# Binder design review: a minibinder against a bacterial Appr-1-p processing protein

The starting design was a 64-residue minibinder that lay with its first strand along a strand of the target, a bacterial Appr-1-p processing protein or possibly one domain of it.

Target sequence: MIKEALVGNIAFSKADAIVQGIAPDEDFSEGVALAVSQKHPGIIEDFAQFRAAAPPLPGSLWAWRNGAGPRVVSLFIRAAAPDHHGKARVEWVDQALAQLRELALRENFRSLALPKIGTGAGDLDWRDVKPLIQKHLGDLPAKVFLYTIFNPLIAGVEE

Starting binder: MTLKELFEKALPGKSDAEIEKILKIGKYSLHLEATADGKRYTVTIAVKDENGKWTFSKFEIPKL

The two are predicted to dock like this:
């Protein structure tokens, strides 16, 4: 059910849910978060309102929807840091993916798009992250599109 | 509990048709966080109305 080696801008995915790994102090200034906020600019204000109410704990998730578009599911897997480049932890990825599985089953997602979460600014080794994705998502009925190369200019081929 | 059942719990004054509309085309968010004992989730549902006002609901659910 996992389709690997997609190349493109994950923000253009037609999946039911687009997943990203962020920190509680995410500023949407680079990477997948920037691409997502460029496609869905309302997320920035809504995230600010959400975190003002209570800062999210690592390992939790925040699923956002703005009308008929896809859900954007943010996994809190990086630490907050003064430079906004907090590192990820494998334990937080594991916890957040378990919650993503719960959400996917309860919402009956037919498809999910995931990047190599935690391996960019989060500084995790993909060899530690990929097995966790398989563990929590590998047996879902949903198609999981795994974007392994980010190219901001093109859509991935999701078939 | 399905997502619809969670929204029914979060929005007890809404009709079934209103909840289905929110789930289909609404503006909302859902925060999911495991409890300290790891056996339950704390769910926070936020729904934005046509005037841009948020309504927040928070409750616990068991894991699947």
């Amino acid at each position: 059910m996992i389709k690997e080696a997609l190349v493109g801008n994950i923000a253009f995915s037609k999946a039911d849910a687009i997943v990203q790994g962020i920190a509680p102090d995410e500023d949407f200034s680079e990477g997948v978060a920037l691409a997502v906020s460029q496609k869905h600019p309302g997320i920035i204000e809504d995230f600010a309102q959400f975190r003002a109410a209570a800062p999210p704990l690592p390992g939790s998730l925040w699923a956002w929807r703005n009308g008929a578009g896809p859900r954007v599911v943010s996994l809190f897997i990086r630490a907050a840091a003064p430079d906004h480049h907090g590192k990820a932890r494998v334990e937080w990825v594991d916890q957040a993916l378990a919650q993503l599985r719960e959400l996917a089953l309860r919402e009956n997602f037919r498809s999910l798009a995931l990047p190599k979460i935690g391996t960019g600014a989060g500084d995790l080794d993909w060899r530690d992250v990929k097995p966790l994705i398989q563990k929590h998502l590998g047996d879902l009925p949903a198609k999981v599109f795994l974007y392994t190369i980010f190219n901001p200019l093109i859509a991935g081929v999701e078939e | 509990m399905t997502l619809k059942e969670l929204f029914e719990k979060a929005l007890p004054g809404k009709s079934d048709a209103e909840i289905e509309k929110i789930l289909k085309i609404g503006k909302y968010s859902l925060h999911l966080e495991a409890t300290a004992d790891g056996k339950r989730y704390t769910v926070t549902i936020a729904v934005k109305d046509e005037n841009g006002k948020w309504t927040f609901s928070k409750f616990e659910i068991p894991k699947l």

Every structure and outcome here was computed by structure prediction, and binding was never measured.

Binder Y28, L30 and L32 formed backbone hydrogen bonds with target R65, A63 and L61. On one side, binder K48 and W54 met the target helix carrying D46 and Q49. On the other, binder Y41 and both ends of the chain met the helix running from Q99 to E107. Each variant was built on the best design so far and compared with it.

## 1. E33→P + L64→Y

Binder E33, on the first strand, rested against target L57 and S60 and made a backbone hydrogen bond to Q99. The terminal L64 packed on target E102, L105 and R106.

The variant came out far behind in the prediction. Neither new residue held a steady contact, and binder L3 lost its backbone bond to target R106. Proline lacks a backbone NH and may have distorted the strand, though the bulkier tyrosine could share the blame.

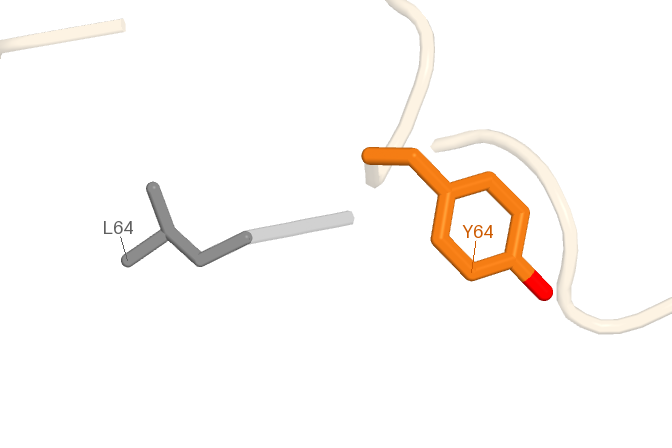
L64→Y, with the old binder laid onto the new pose and no target residue near enough to draw; close-ups show old side chains in gray, new ones in orange and target residues in blue. Each close-up shows one of several predicted models, with close polar atoms joined by dashes; the discussion ignores those that don't recur across predictions.

## 2. L32→I + L64→F

Binder L32 packed on target L61 and Q99, while L64 lay against E102, L105 and R106.

The pair was expected to hurt. I32 kept the leucine's contacts, but F64 lost target L105 and the backbone bond to E102, and binder L3 and P62 lost their bonds to R106. This suggested that the ring fitted the helix poorly.

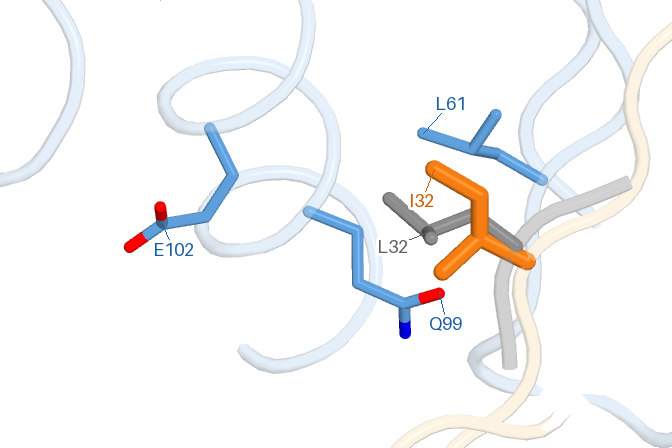
L32→I beside target L61, Q99 and E102.

## 3. L32→M + E33→P

These binder neighbours ended the paired strand, L32 bonding to the backbone of target L61 and E33 touching L57, S60 and Q99.

The prediction put this variant far behind. M32 lost the pairing and lay on target R106 instead, and P33 kept only L57. The strand end had apparently shifted, again casting suspicion on proline.

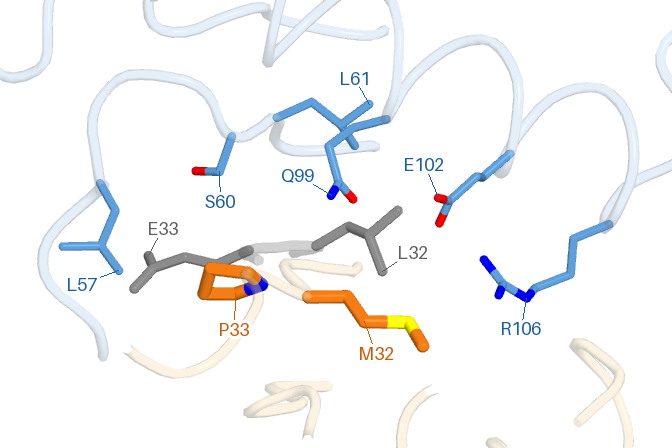
L32→M + E33→P with target L57, S60, L61, Q99, E102 and R106.

## 4. H31→E + W54→Y

Binder H31 packed on target F50 and hydrogen-bonded to S60. W54, on the third strand, covered target D46 and bonded to Q49.

Together the replacements were expected to hurt badly. E31 still reached F50 and S60, and Y54 bonded to D46, so the contacts explained little. Burying a negative charge against F50 may have been costly.

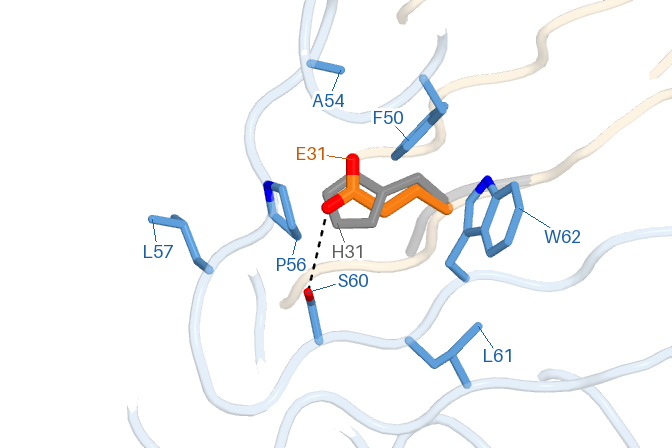
H31→E among target residues including F50, S60 and W62.

## 5. K27→R + F56→Y

Binder K27, at the start of the first strand, packed on target N66. F56, on the third strand, had no steady contact.

This variant came out ahead in the prediction and became the best design so far. R27 kept N66, formed salt bridges with target E45 and D46, and bonded to the backbone of G42. Binder Y56 bonded to target Q49, and K48 gained a salt bridge with E45. Arginine's broad, positive tip can engage several acceptors at once, which probably suited this acidic patch, although the two replacements were not separated.

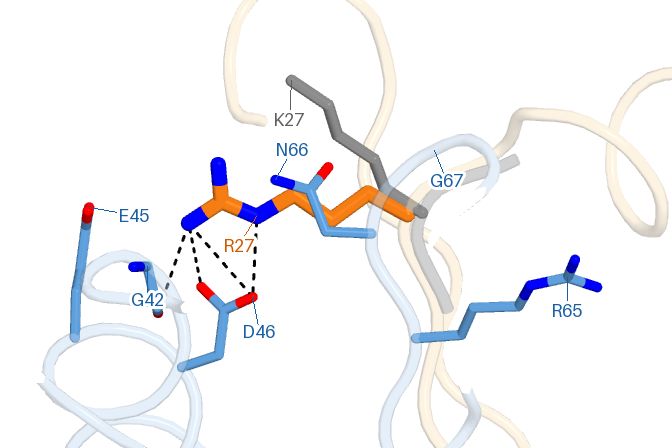
K27→R with target G42, E45, D46 and N66.

## 6. S29→M + K63→R

Binder S29, mid-strand, hydrogen-bonded to target W62 and packed on W62 and W64. K63, in the tail, only grazed target E102 and R106.

The prediction came out level, and neither replacement was kept. M29 traded the hydrogen bond for packing on target D46, F50 and W62, while R63 stayed peripheral. Binder R27 lost its bond to G42 and K48 its salt bridge with D46, perhaps offsetting the added packing.

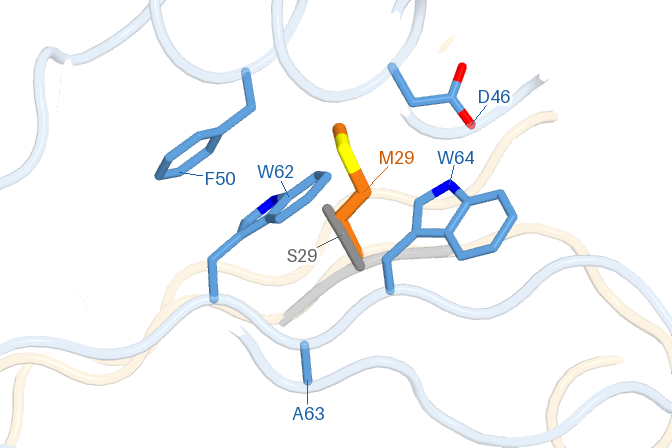
S29→M beside target D46, F50, W62 and W64.

## 7. K24→E + I61→H

Binder K24, in the second helix, sat just within reach of target R65, G67 and A68. I61, on the third strand, brushed target R106.

The variant fell far behind in the prediction. E24 made a backbone bond to R65 and H61 bonded to R106, but binder L32 lost target Q99, and W54 and Y56 lost Q49. The replacements may have unsettled the binder's seating; the local contacts offered no clear cause.

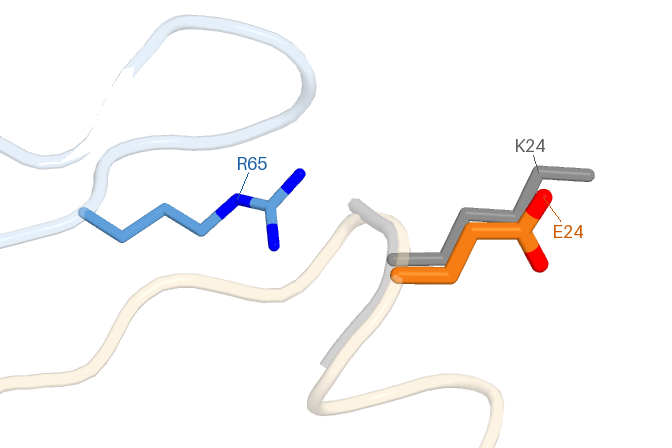
K24→E next to target R65.

## 8. R27→F + L64→M

Binder R27 engaged target G42, E45, D46 and N66, and L64 packed on E102, L105 and R106.

These replacements were expected to hurt greatly. M64 reproduced the leucine's contacts, whereas F27 only packed on target N66 and G67, and binder K48 lost E45. The likelier cause was an uncharged ring leaving the acidic patch unpaired.

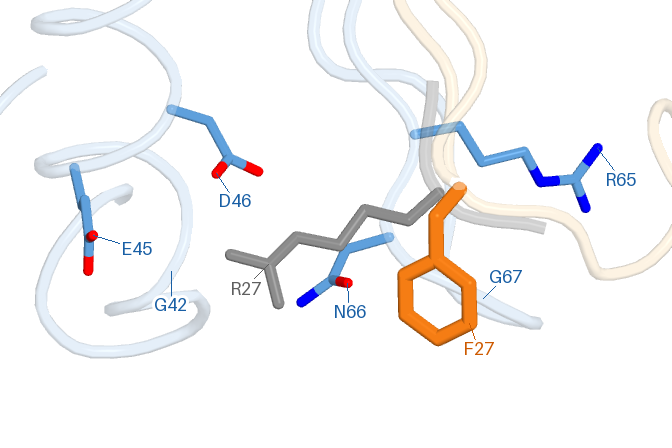
R27→F with target G42, E45, D46, N66 and G67.

## 9. L3→I + I25→P

Binder L3, in the first helix, bonded to the backbone of target R106 and packed on E107. I25, in the second helix, lay lightly against target G67 and A68.

The prediction left this variant far behind. Both positions kept their contacts, and only binder Y56's bond to target Q49 was lost. Proline may have strained the helix leading into the paired strand, but the contacts did not show this.

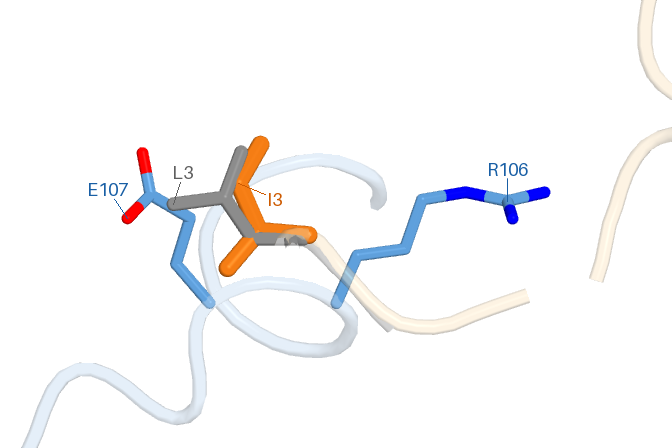
L3→I beside target R106 and E107.

## 10. H31→I + L64→R

Binder H31 lay on target F50 and S60, and L64 on the helix face formed by E102, L105 and R106.

The variant came out far behind, with no reliable predicted pose from which to read contacts. Isoleucine's branch near the backbone might have crowded the site, or arginine might have been repelled by target R106.

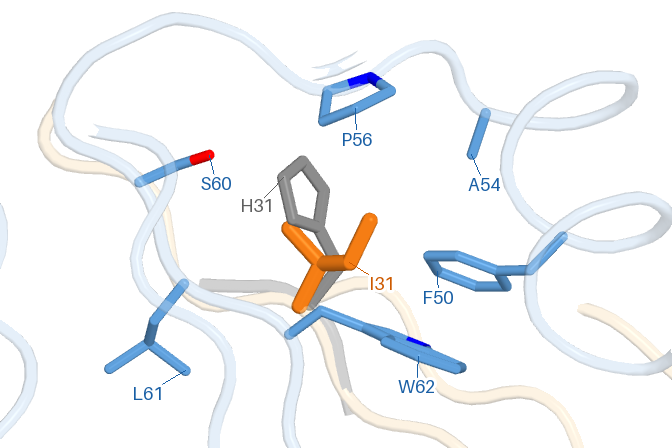
H31→I with target residues including F50, S60 and W62.

## 11. R27→N + L64→R

Binder R27 supplied salt bridges to target E45 and D46, while L64 covered E102, L105 and R106.

This combination was expected to hurt. The short, neutral N27 kept target N66 and bonded to the backbone of R65 but missed the acids. R64 touched only E102. Either loss could have mattered. Since R64 allowed a pose here, it probably did not explain variant 10 alone.

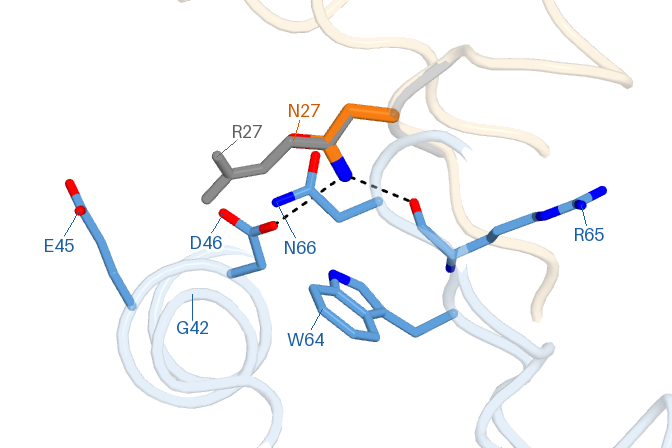
R27→N among target G42, E45, D46, R65 and N66.

## 12. Y28→H + Y41→N

Binder Y28 paired with the backbone of target R65 and packed against that residue. Y41, on the second strand, rested on target Q99 and E102.

The prediction placed this variant ahead, making it the best design so far. H28 kept the R65 contacts and added a hydrogen bond to target R71, while N41 bonded to Q99 and E102. Binder H31 gained packing on target P56 and L32 on E102, although Y56 lost Q49 and L64 its backbone bond to E102. Smaller polar side chains may have matched these polar surroundings better than tyrosine, with neither replacement isolated.

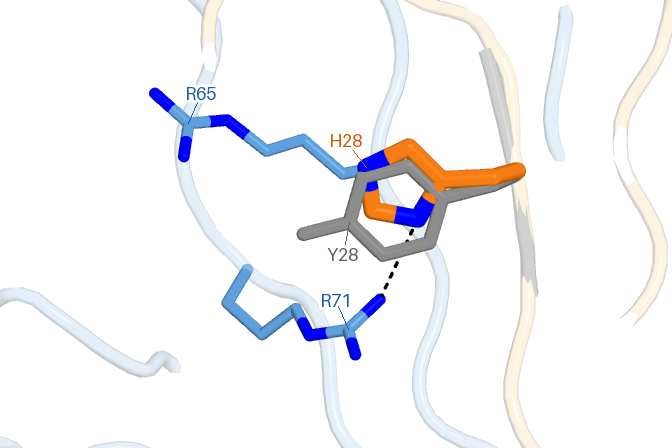
Y28→H with target R65 and R71.

## 13. L3→N + R27→Y

Binder L3 met target R106 and E107, and R27 reached G42, E45, D46 and N66.

The variant came out behind in the prediction. N3 preserved the leucine's contacts, but Y27 only packed on target N66 and G67. Binder K48 again lost E45, so removing the arginine's charge was a plausible cause.

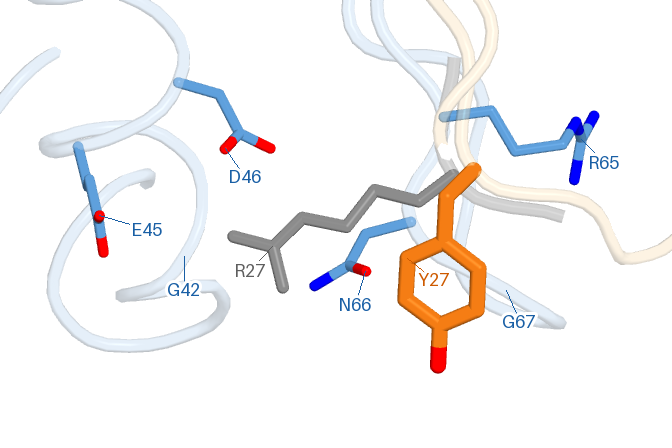
R27→Y beside target G42, E45, D46, N66 and G67.

## 14. M1→Y + I61→S

Binder M1 bonded through its backbone to target R106, and I61 skimmed E102 and R106.

The pair was expected to hurt. Y1 kept the backbone bond and S61 remained marginal, while binder L32 lost its packing on target Q99 and E102. L32 had also lost Q99 in variant 7, so I61 may have supported this region from within the binder.

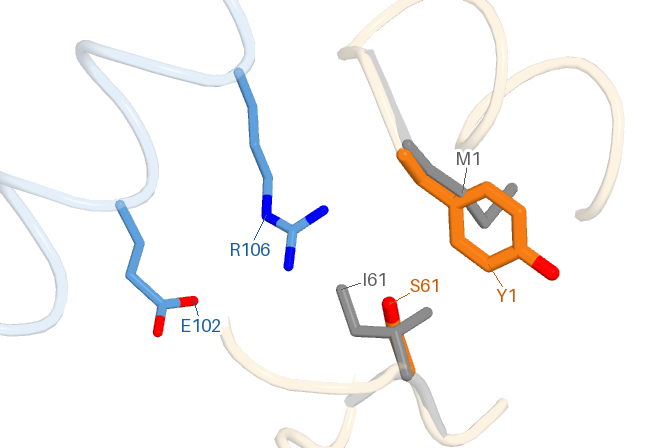
M1→Y + I61→S near target E102 and R106.

## 15. I25→T + L30→Y

Binder I25 made glancing contact with target G67 and A68. L30, mid-strand, paired with the backbone of target A63.

In the prediction this variant fell behind. T25 stayed peripheral. Y30 kept the pairing and added packing on target A63 and L103, while binder L32 lost E102. The ring may have been too large for this space, though the contacts did not establish that.

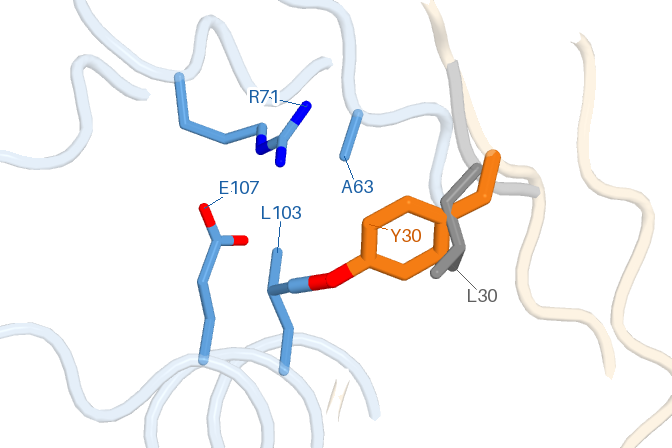
L30→Y with target A63, R71, L103 and E107.

## 16. T2→N + L32→M

Binder T2 was barely within reach of target R106. L32 paired with target L61 and packed on L61, Q99 and E102.

The replacements were expected neither to help nor to hurt, and were not kept. N2 remained marginal, and M32 retained the leucine's contacts while adding target L103. Methionine thus appeared tolerable, pointing further toward proline as the problem in variant 3.

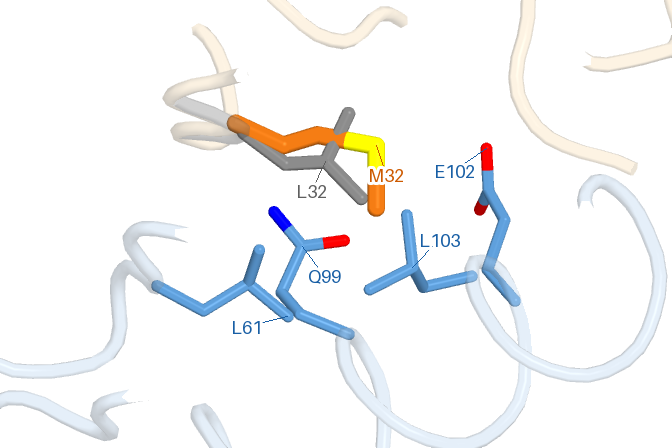
L32→M among target L61, Q99, E102 and L103.

## 17. L3→R + R27→Y

Binder L3 packed on target E107 beside its backbone bond to R106, and R27 paired with the acids E45 and D46.

This variant came out behind in the prediction. R3 gained a salt bridge with target E107 but approached the like-charged R65. Y27 bonded to target N66 and missed both acids. The new salt bridge apparently could not repay these costs.

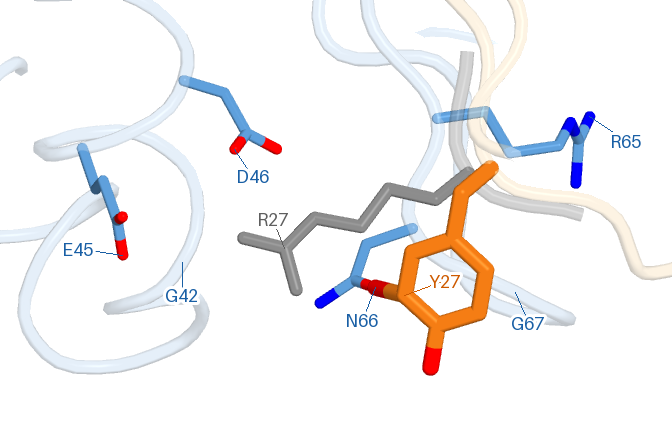
R27→Y with target G42, E45, D46, R65 and N66.

## 18. I25→T + H31→L

Binder I25 brushed target G67 and A68, while H31 packed on F50, P56 and S60 and hydrogen-bonded to S60.

The prediction showed no clear change, so the best design so far stood. T25 stayed marginal, and L31 packed on target F50, P56 and W62 without the S60 bond. Hydrophobic packing could apparently substitute for that bond. The tolerance of T25 also made Y30 the likelier liability in variant 15.

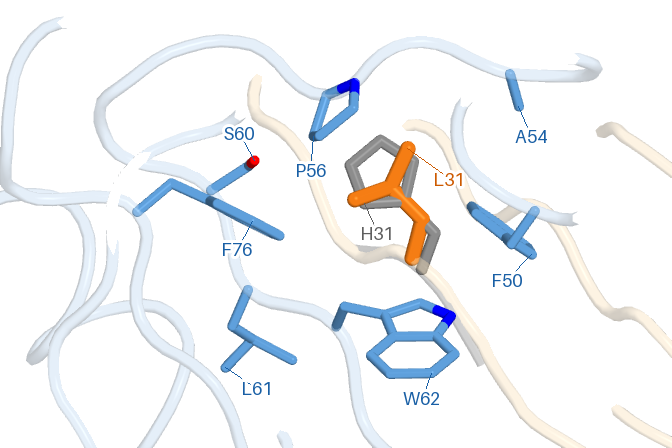
H31→L among target residues including F50, P56, S60 and W62.

## 19. I25→V + Y56→R

Binder I25 sat at the fringe of target G67 and A68, and Y56 at the fringe of Q49 and A53.

The variant came out even in the prediction and was not adopted. V25 and R56 both remained at the margins, suggesting that neither position contributed much directly by this stage.

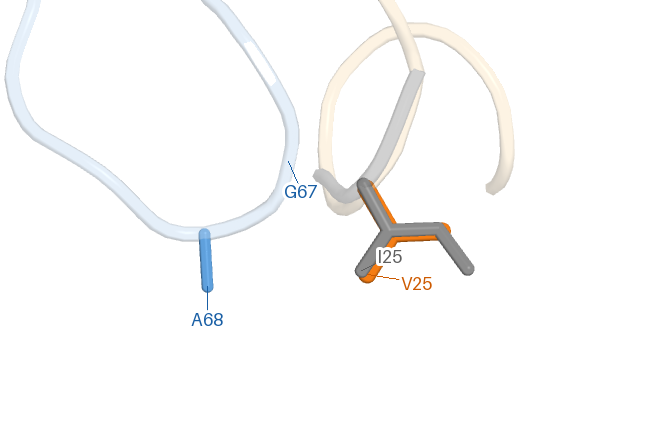
I25→V next to target G67 and A68.

## The final design and what the target wants

Variant 12 was the overall best, carrying K27→R + Y28→H + Y41→N + F56→Y. It came out far ahead of the start in the prediction, with a confidently modelled interface.

Final binder: MTLKELFEKALPGKSDAEIEKILKIGRHSLHLEATADGKRNTVTIAVKDENGKWTYSKFEIPKL

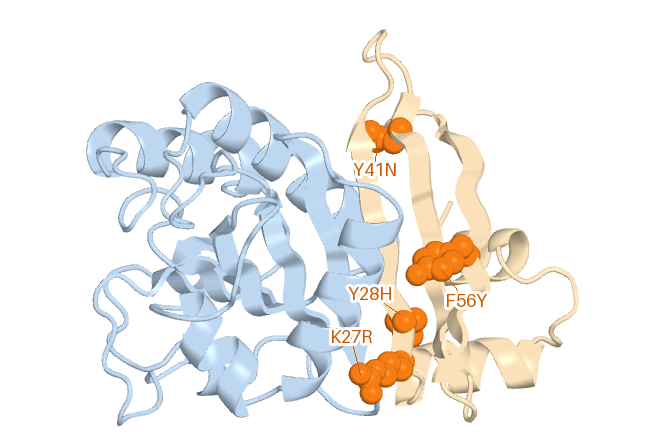
The final complex, with the target in pale blue, the binder in pale orange and side chains that differ from the start as orange spheres.

The predictions favored a regular binder strand, with positions 28, 30 and 32 paired to target R65, A63 and L61. Arginine at binder position 27, alongside K48, suited the acidic patch of target E45 and D46, and every variant that removed it fell behind. Histidine at 28 and asparagine at 41 were favored together, offering hydrogen bonds to target R71, Q99 and E102.

For packing, the predictions accepted histidine or leucine at binder position 31 against target F50 and P56, and leucine or methionine at 32 against L61 and Q99. They favored keeping binder L64 on target E102, L105 and R106, with backbone bonds to R106 from both ends of the binder. Positions 29 and 56 tolerated change, as did 25 with threonine or valine.

The predictions disfavored variants with proline at binder position 25 or 33, glutamate or isoleucine at 31, tyrosine at 30, or replacements of L3, I61 or L64. Because replacements always came in pairs, these assignments remained inferences, and extra contacts alone did not guarantee better predicted binding.